The target is HPr from Lacrimispora saccharolytica, a phosphocarrier protein of the bacterial sugar phosphotransferase system. The site is a mostly helical surface, with exposed methionines and valines bordered by polar and charged residues.

Target sequence: MKAFDYTVREQSGIHARPAVKLAMESQKYNSRIILFLDEKTADASDVMAIMGLNIKFDDIIRVEITGTDEDTAYEGLRDFLFNRLPY

Starting minibinder, 91 residues: SRAEMRAYLARAIDLIMKVFASGRGQPIEFYEVLIELAYLMLASGAGRPTPQQRRILRQARRRIERVLPRASGKERRVLEEDLEKLKVLGV

Here is the predicted structure of the unmutated complex.
Amino acid sequence: MKAFDYTVREQSGIHARPAVKLAMESQKYNSRIILFLDEKTADASDVMAIMGLNIKFDDIIRVEITGTDEDTAYEGLRDFLFNRLPY
Amino acid sequence: SRAEMRAYLARAIDLIMKVFASGRGQPIEFYEVLIELAYLMLASGAGRPTPQQRRILRQARRRIERVLPRASGKERRVLEEDLEKLKVLGV
């Protein structure tokens, strides 16, 4: 398992277009990717689950990645969140 | 793969359409998710919106047009992009 935290820099949070983009990025990997916000969780490949977290500016989300390609997914998701959202 | 992306988009659209089928009013963000998914479906060559999807997309257009006069900055630009995508979708 690999994990990292991301402090949301997007003024509107992660919903709608950013949530779709995150779900599509997550779909590229075989690993299971779980987002945590407070006591709530969501499968990062599920856009509706991400929307249900109601992620807002300045929230800290934890990303947990488990699977055969977890190293690749870790680097890809870090790059996506830190460098490519909102896009 | 392109086929895998289209299958994912189809499943995602089916799920959000169930939300709209509940009959409850939805936040504008849910309409924006449908717009984005439908636009990506069209861009991927996977097909045009169904009549049922188009009906909800027209509701999205009306909702956005109602909000747009009060929107500014980045919010307004996002809404204008949504309207352009709706034009491409034939809505």

The structures are computed, as is every verdict on whether binding rises, falls or holds; nothing is measured. Each mutant carries substitutions in the best binder so far, called the template.

With Glu29Val + Phe30Tyr + Glu36Asp, does the binder become less sticky toward the target?

Yes, it is predicted to be far less sticky. In the template, Glu29 rests on the target's His15, Phe30 on its Met48 and Met51, and Glu36 forms a salt bridge with its Arg17. The mutant cannot be placed reliably, and no single substitution can be blamed.

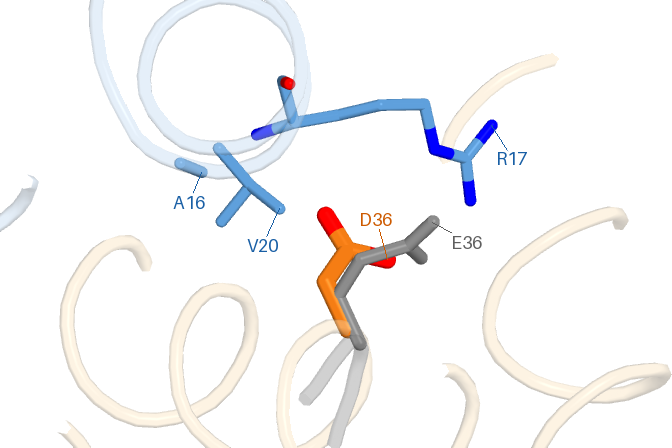
Glu36Asp, with the old side chain gray, the new one orange, and target residues Ala16, Arg17 and Val20 blue. The close-ups each come from a single predicted structure, whose polar contacts are dashed; the description keeps to bonds found in a majority of the models.

Could you estimate whether Glu29Leu + Glu32Asp strengthens, weakens or preserves binding?

It weakens it greatly, by this estimate. Glu29 lies against the target's His15, while Glu32 only grazes its Ala16. These modest contacts do not explain why the mutant lacks a convincing fit.

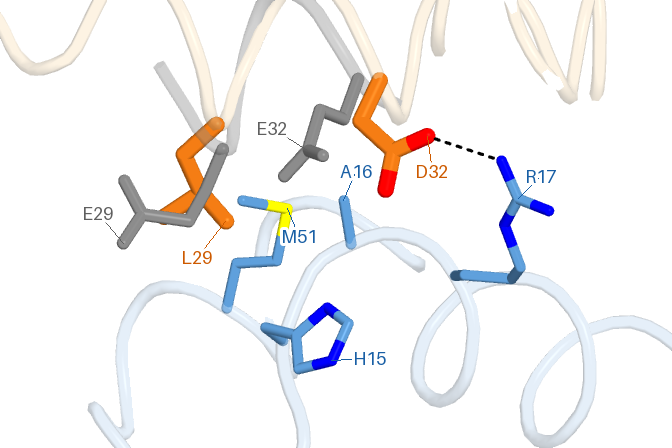
Glu29Leu + Glu32Asp with target residues His15, Ala16, Arg17 and Met51.

Does the Val33Ile + Glu36Gln mutant gain or lose affinity?

It loses much of its predicted affinity and has no dependable bound structure. Val33, on the binder's second helix, sits among the target's Ala16, Val20, Val47 and Met51. Isoleucine may crowd that space, although glutamine also removes a charge facing the target's Arg17.

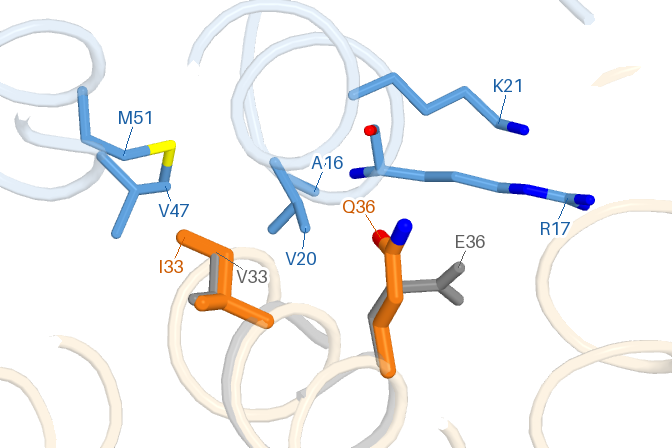
Val33Ile + Glu36Gln laid onto the template's pose, with target residues Ala16, Arg17, Val20, Val47 and Met51.

After Glu36Lys + Leu40Met, how well does this binder bind?

Much less well, the prediction says, and its placement is uncertain. Lysine puts a positive charge where Glu36 pairs with the target's Arg17, so repulsion is plausible. Replacing Leu40, which touches the target's Met24, may contribute.

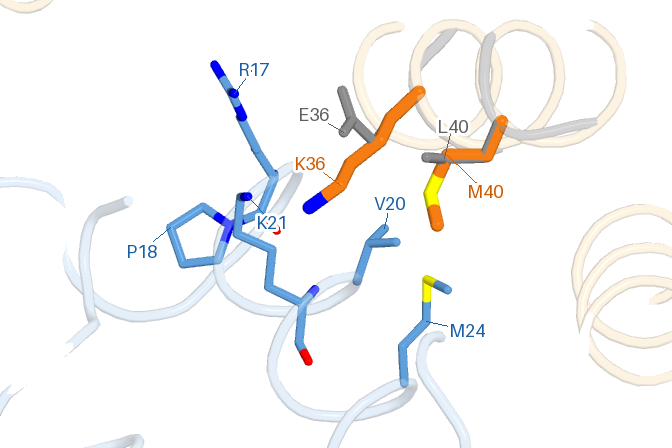
Glu36Lys + Leu40Met laid onto the template's pose, with target residues Arg17, Val20 and Met24.

With Glu36Leu alone, does the binder become less sticky?

Yes, far less sticky in the model, with no clear docking position. Leucine could in principle cover the target's Val20 as Glu36 does, but it cannot form the salt bridge to its Arg17. This template seems to depend on a polar partner there.

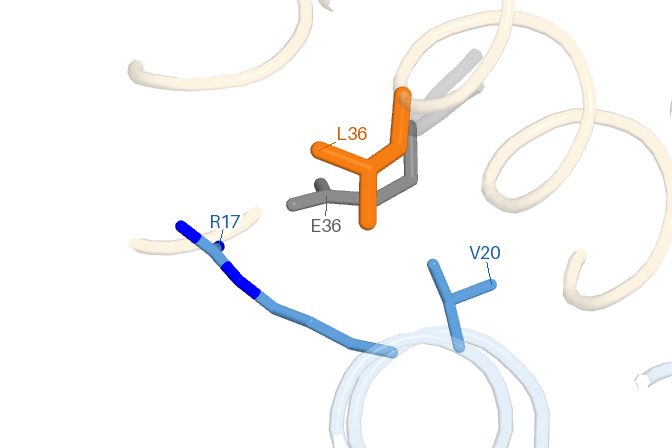
Glu36Leu with target residues Arg17 and Val20.

Would you expect Ala12Lys to strengthen, weaken or preserve binding?

It is expected to weaken it sharply. Ala12, on the binder's first helix, has no consistent target contact, and the mutant has no trustworthy placement. Contacts give no explanation, though a long, charged side chain may lack room here.

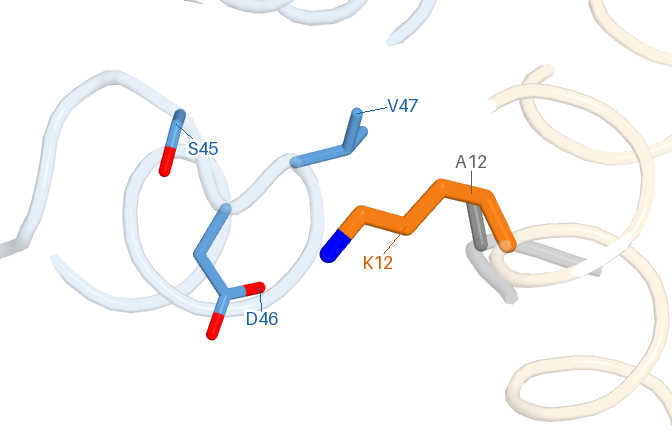
Ala12Lys with target residues Ser45, Asp46 and Val47.

Does Met5Glu gain or lose affinity for the target?

It gains predicted affinity and becomes the template. Glutamate lies against the target's Met24 just as methionine does, so the contacts leave the gain unexplained. Perhaps the position suits a side chain with a nonpolar stem and a water-friendly tip.

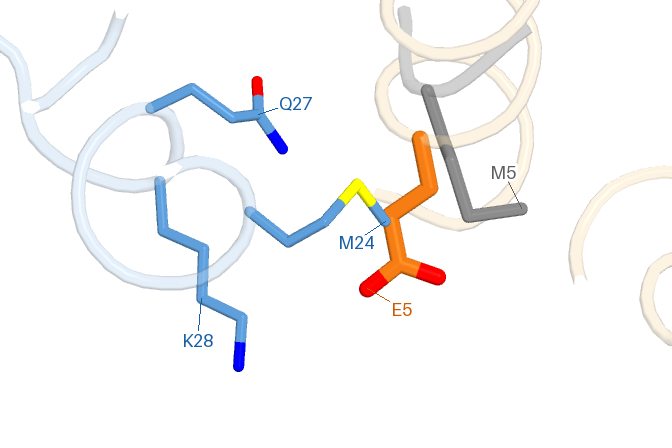
Met5Glu with target residues Met24, Gln27 and Lys28.

How well does the binder bind after Glu36Gln + Leu37Phe + Glu81Thr?

Far less well, by prediction, with no settled orientation. In the template, Glu36 touches the target's Arg17 and Val20, Leu37 touches that same valine, and Glu81 forms a salt bridge with the arginine. Either the removal of negative charge or the added bulk could be responsible.

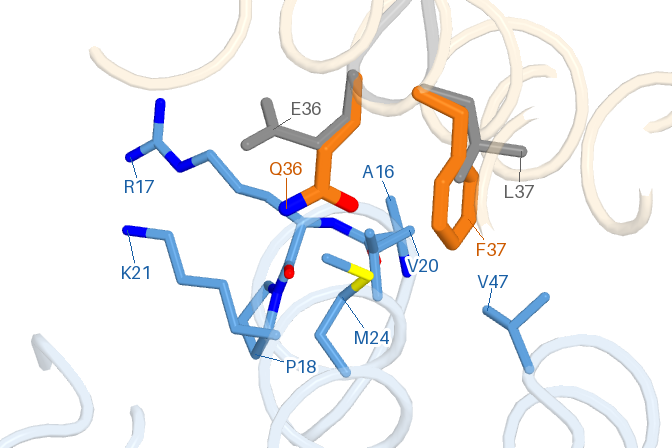
Glu36Gln + Leu37Phe laid onto the template's pose, with target residues Arg17, Val20 and Met24.

Does Tyr8His + Leu9Ala make the binder less sticky?

Yes, it is computed to be less sticky. Tyr8 covers the target's Met24 and Gln27 and hydrogen-bonds to its Ser45 backbone, whereas histidine reaches only Gln27, with a hydrogen bond. Binder positions 5 and 9 also lose the target's Met24, although Leu40 picks it up. Poorer coverage of that methionine is a likely cost.

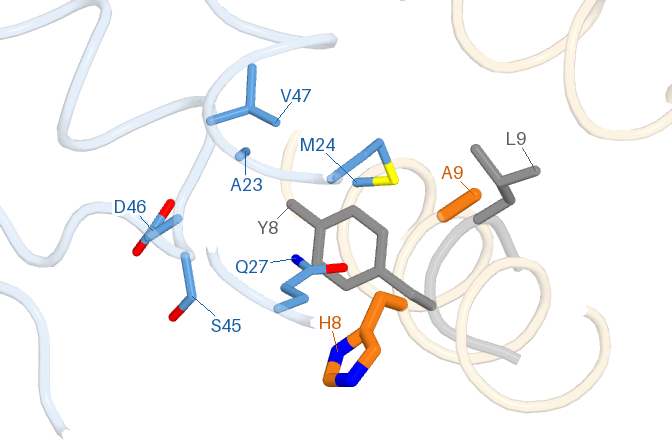
Tyr8His + Leu9Ala with target residues Met24, Gln27 and Ser45.

What is your estimate for Glu5Met + Glu29Ile + Val33Leu: stronger, weaker or preserved binding?

Much weaker, by this estimate, with no reliable complex. The mutant reverses the favorable change at position 5 and enlarges Val33 amid the target's Ala16, Val20, Val47 and Met51. Either may matter more than losing Glu29, which only skims the target in this template.

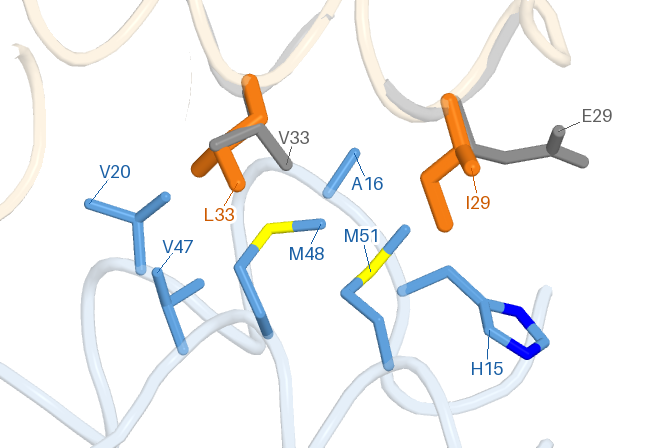
Glu29Ile + Val33Leu laid onto the template's pose, with target residues His15, Ala16, Val20, Val47 and Met51.

Does the Leu9Glu + Glu32Asp + Glu36Val mutant gain or lose affinity?

Its predicted affinity falls steeply, and its contacts cannot be assigned. A charge replaces Leu9 against the target's Met24, while a nonpolar group replaces Glu36 beside its Arg17. Both look like chemical mismatches; Glu32 has little contact to lose.

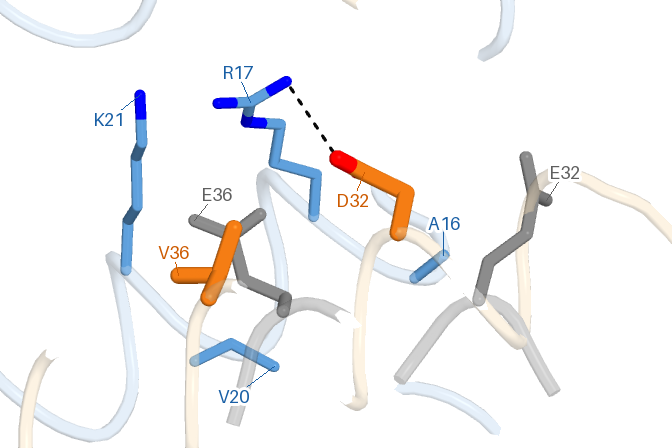
Glu32Asp + Glu36Val with target residues Ala16, Arg17, Val20 and Lys21.

After Glu36Pro + Leu40Phe, how well does the binder hold on?

Far less well in the model, which finds no convincing arrangement. Proline removes the glutamate facing the target's Arg17 and may distort the binder's second helix. Phenylalanine adds bulk where Leu40 just brushes the target's Val20.

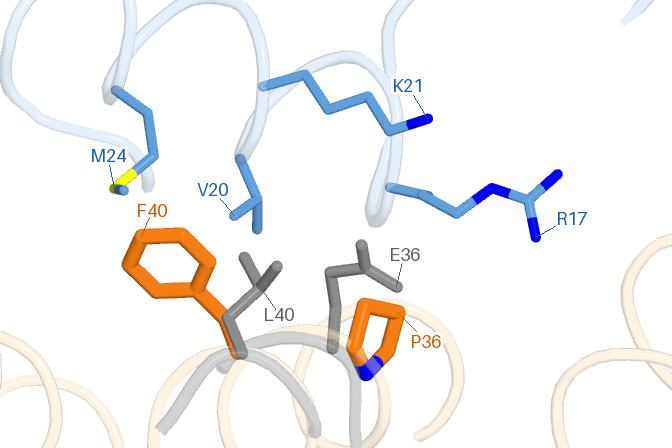
Glu36Pro + Leu40Phe laid onto the template's pose, with target residues Arg17, Val20 and Met24.

With Glu5Phe, does the binder become less sticky?

Yes, it is predicted to be much less sticky and no longer docks clearly. Glutamate and methionine, both flexible and unbranched, can lie against the target's Met24. A rigid ring may be unable to fit the same way.

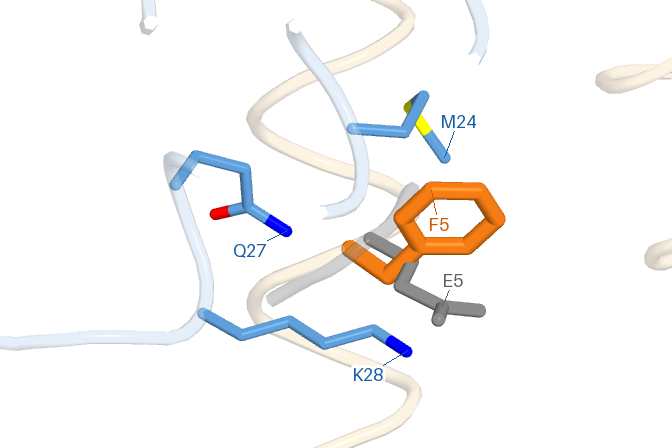
Glu5Phe laid onto the template's pose, with target residues Met24, Gln27 and Lys28.

Could you estimate whether Glu5Ser + Val33Pro strengthens, weakens or preserves binding?

It weakens it severely, by this estimate, leaving the bound position in doubt. Serine may fall short of the target's Met24, and proline may bend the helix where Val33 meets the target's hydrophobic patch. The effects cannot be separated.

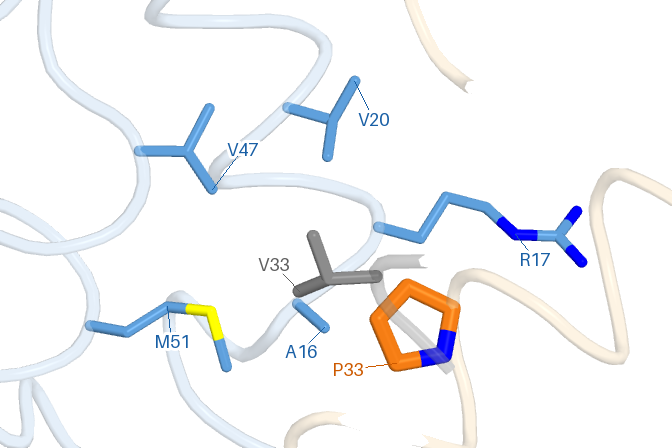
Val33Pro with target residues Ala16, Val20, Val47 and Met51.

Does Lys74Asn gain or lose affinity?

Neither; predicted affinity is about unchanged, and the template stays. Lys74, on the binder's fourth helix, hydrogen-bonds to the backbone of the target's Tyr87. Asparagine instead touches the target's Gln11 and hydrogen-bonds to its Ser12, apparently an even trade.

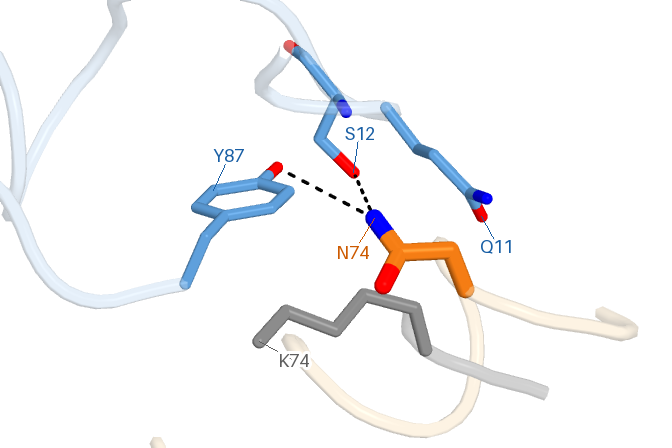
Lys74Asn with target residues Gln11, Ser12 and Tyr87.

After Tyr8Trp, how well does this binder bind?

Better than before, by prediction, so this becomes the template. Tryptophan keeps tyrosine's contacts with the target's Met24, Gln27 and Ser45 backbone, and also reaches its Ala23 and Val47. The larger ring probably fills more nonpolar space while still donating a hydrogen bond. Nearby, the binder's Leu40 takes over from Leu9 against the target's Met24.

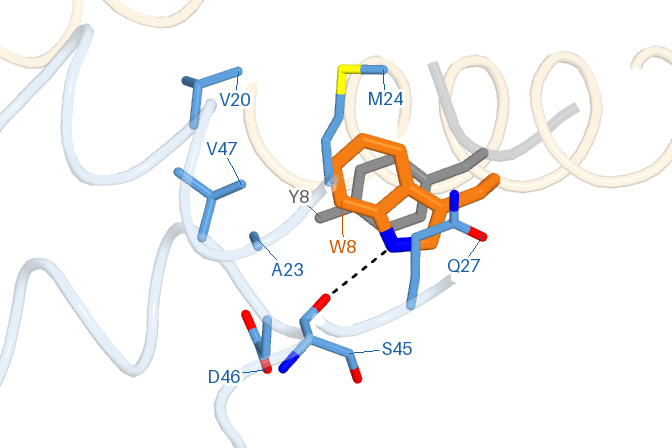
Tyr8Trp with target residues Ala23, Met24, Gln27, Ser45 and Val47.

Does Phe30Tyr + Val78Asp make the binder less sticky?

No, it is modelled as stickier, and both substitutions are kept. Tyrosine retains phenylalanine's contacts with the target's Met48 and Met51. Asp78 forms a salt bridge with the target's Arg17, where valine has no lasting contact. That bridge is a plausible cause, but neither substitution is tested alone. The binder's Glu32 also settles onto the target's Ala16, while Lys74 of the binder loses its hydrogen bond.

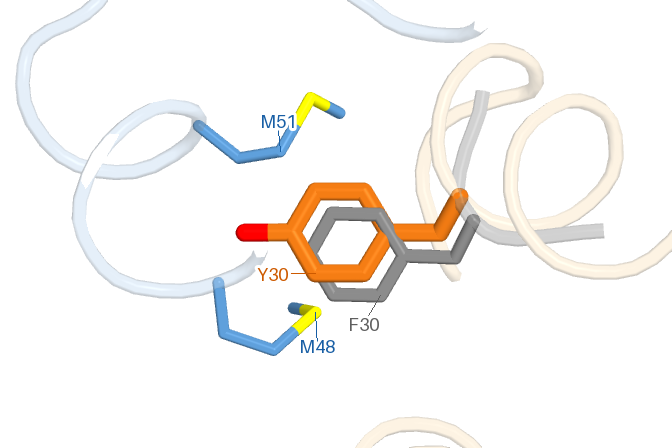
Phe30Tyr with target residues Met48 and Met51.

Would Leu15Lys + Val33Ala + Gly47Ser strengthen, weaken or preserve binding?

It strengthens it, by this estimate, and all three enter the template. Unlike leucine, Lys15 engages the target, pairing with its Asp46 and lying along its Met48. Ala33 keeps only the target's Met51 from valine's contacts, while the binder's Val19 and Glu29 reach the target's Met48 and Met51, respectively. Ser47, in a binder loop, has no regular contact, like the glycine it replaces. The new salt bridge or closer seating may help, but the credit cannot be divided.

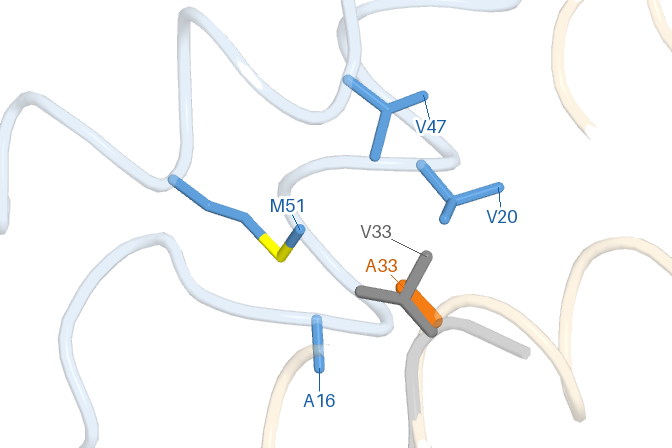
Val33Ala with target residues Ala16, Val20, Val47 and Met51.

Does the Ile16Phe + Glu36Gln mutant gain or lose affinity?

Neither; computed affinity is about the same, so the template stays. Phenylalanine extends isoleucine's contact with the target's Met48 to its Val47 and Met51. Glutamine keeps the target's Val20 but loses its Arg17. The binder's Asp78 also loses a backbone hydrogen bond to that arginine, and its Glu29 leaves the target's Met51. Added packing may offset these losses, or the acid now at position 78 may make Glu36 less critical.

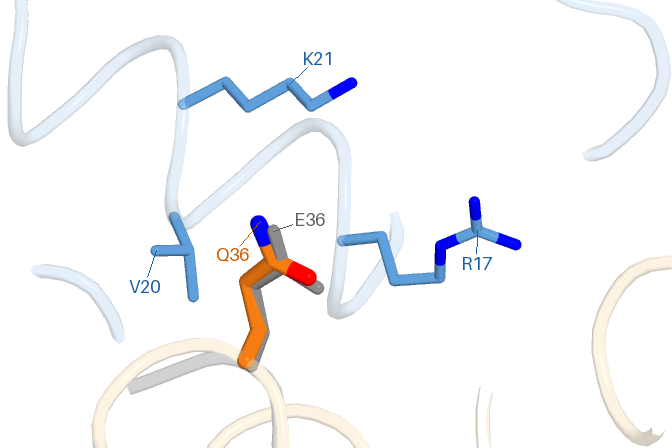
Glu36Gln with target residues Arg17, Val20 and Lys21.

The best design overall carries Met5Glu + Tyr8Trp + Leu15Lys + Phe30Tyr + Val33Ala + Gly47Ser + Val78Asp. It is predicted to bind far better than the starting design, through a confidently modelled interface.

Final sequence: SRAEERAWLARAIDKIMKVFASGRGQPIEYYEALIELAYLMLASGASRPTPQQRRILRQARRRIERVLPRASGKERRDLEEDLEKLKVLGV

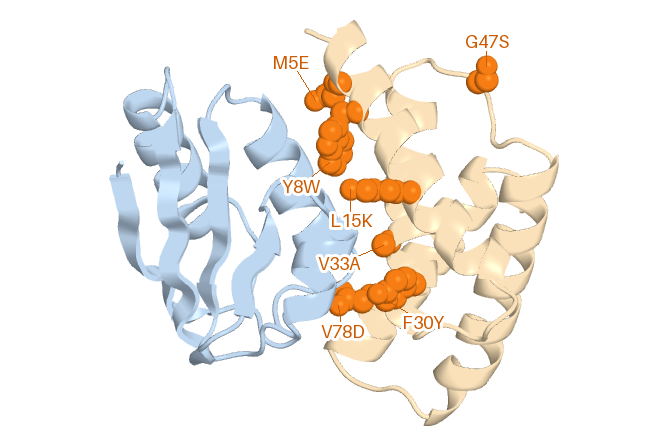
The final complex, with the target pale blue, the binder pale orange, and side chains that differ from the start as orange spheres.

What does this target want from a binder?

The predictions favor acidic side chains around the target's Arg17, supplied by the binder's Glu36, Asp78, Glu81 and Asp82. They also favor a large, hydrogen-bonding aromatic at binder position 8, where tryptophan beats tyrosine, and glutamate over methionine or phenylalanine at position 5.

In the favored design, Ile16, Val19, Tyr30 and Ala33 cover the patch formed by the target's Met48 and Met51, Leu37 covers its Val20, and Lys15 supplies a positive charge for its Asp46. Binder position 74 accepts either lysine or asparagine.

The predictions argue against lysine at binder position 12, phenylalanine at 5 and leucine at 36. Every mutant replacing Glu36 fares far worse, except the one with glutamine alongside Phe16 and Asp78. Side chains larger than valine at 33 and prolines in the second helix also look worth avoiding, though that evidence comes only from combined substitutions.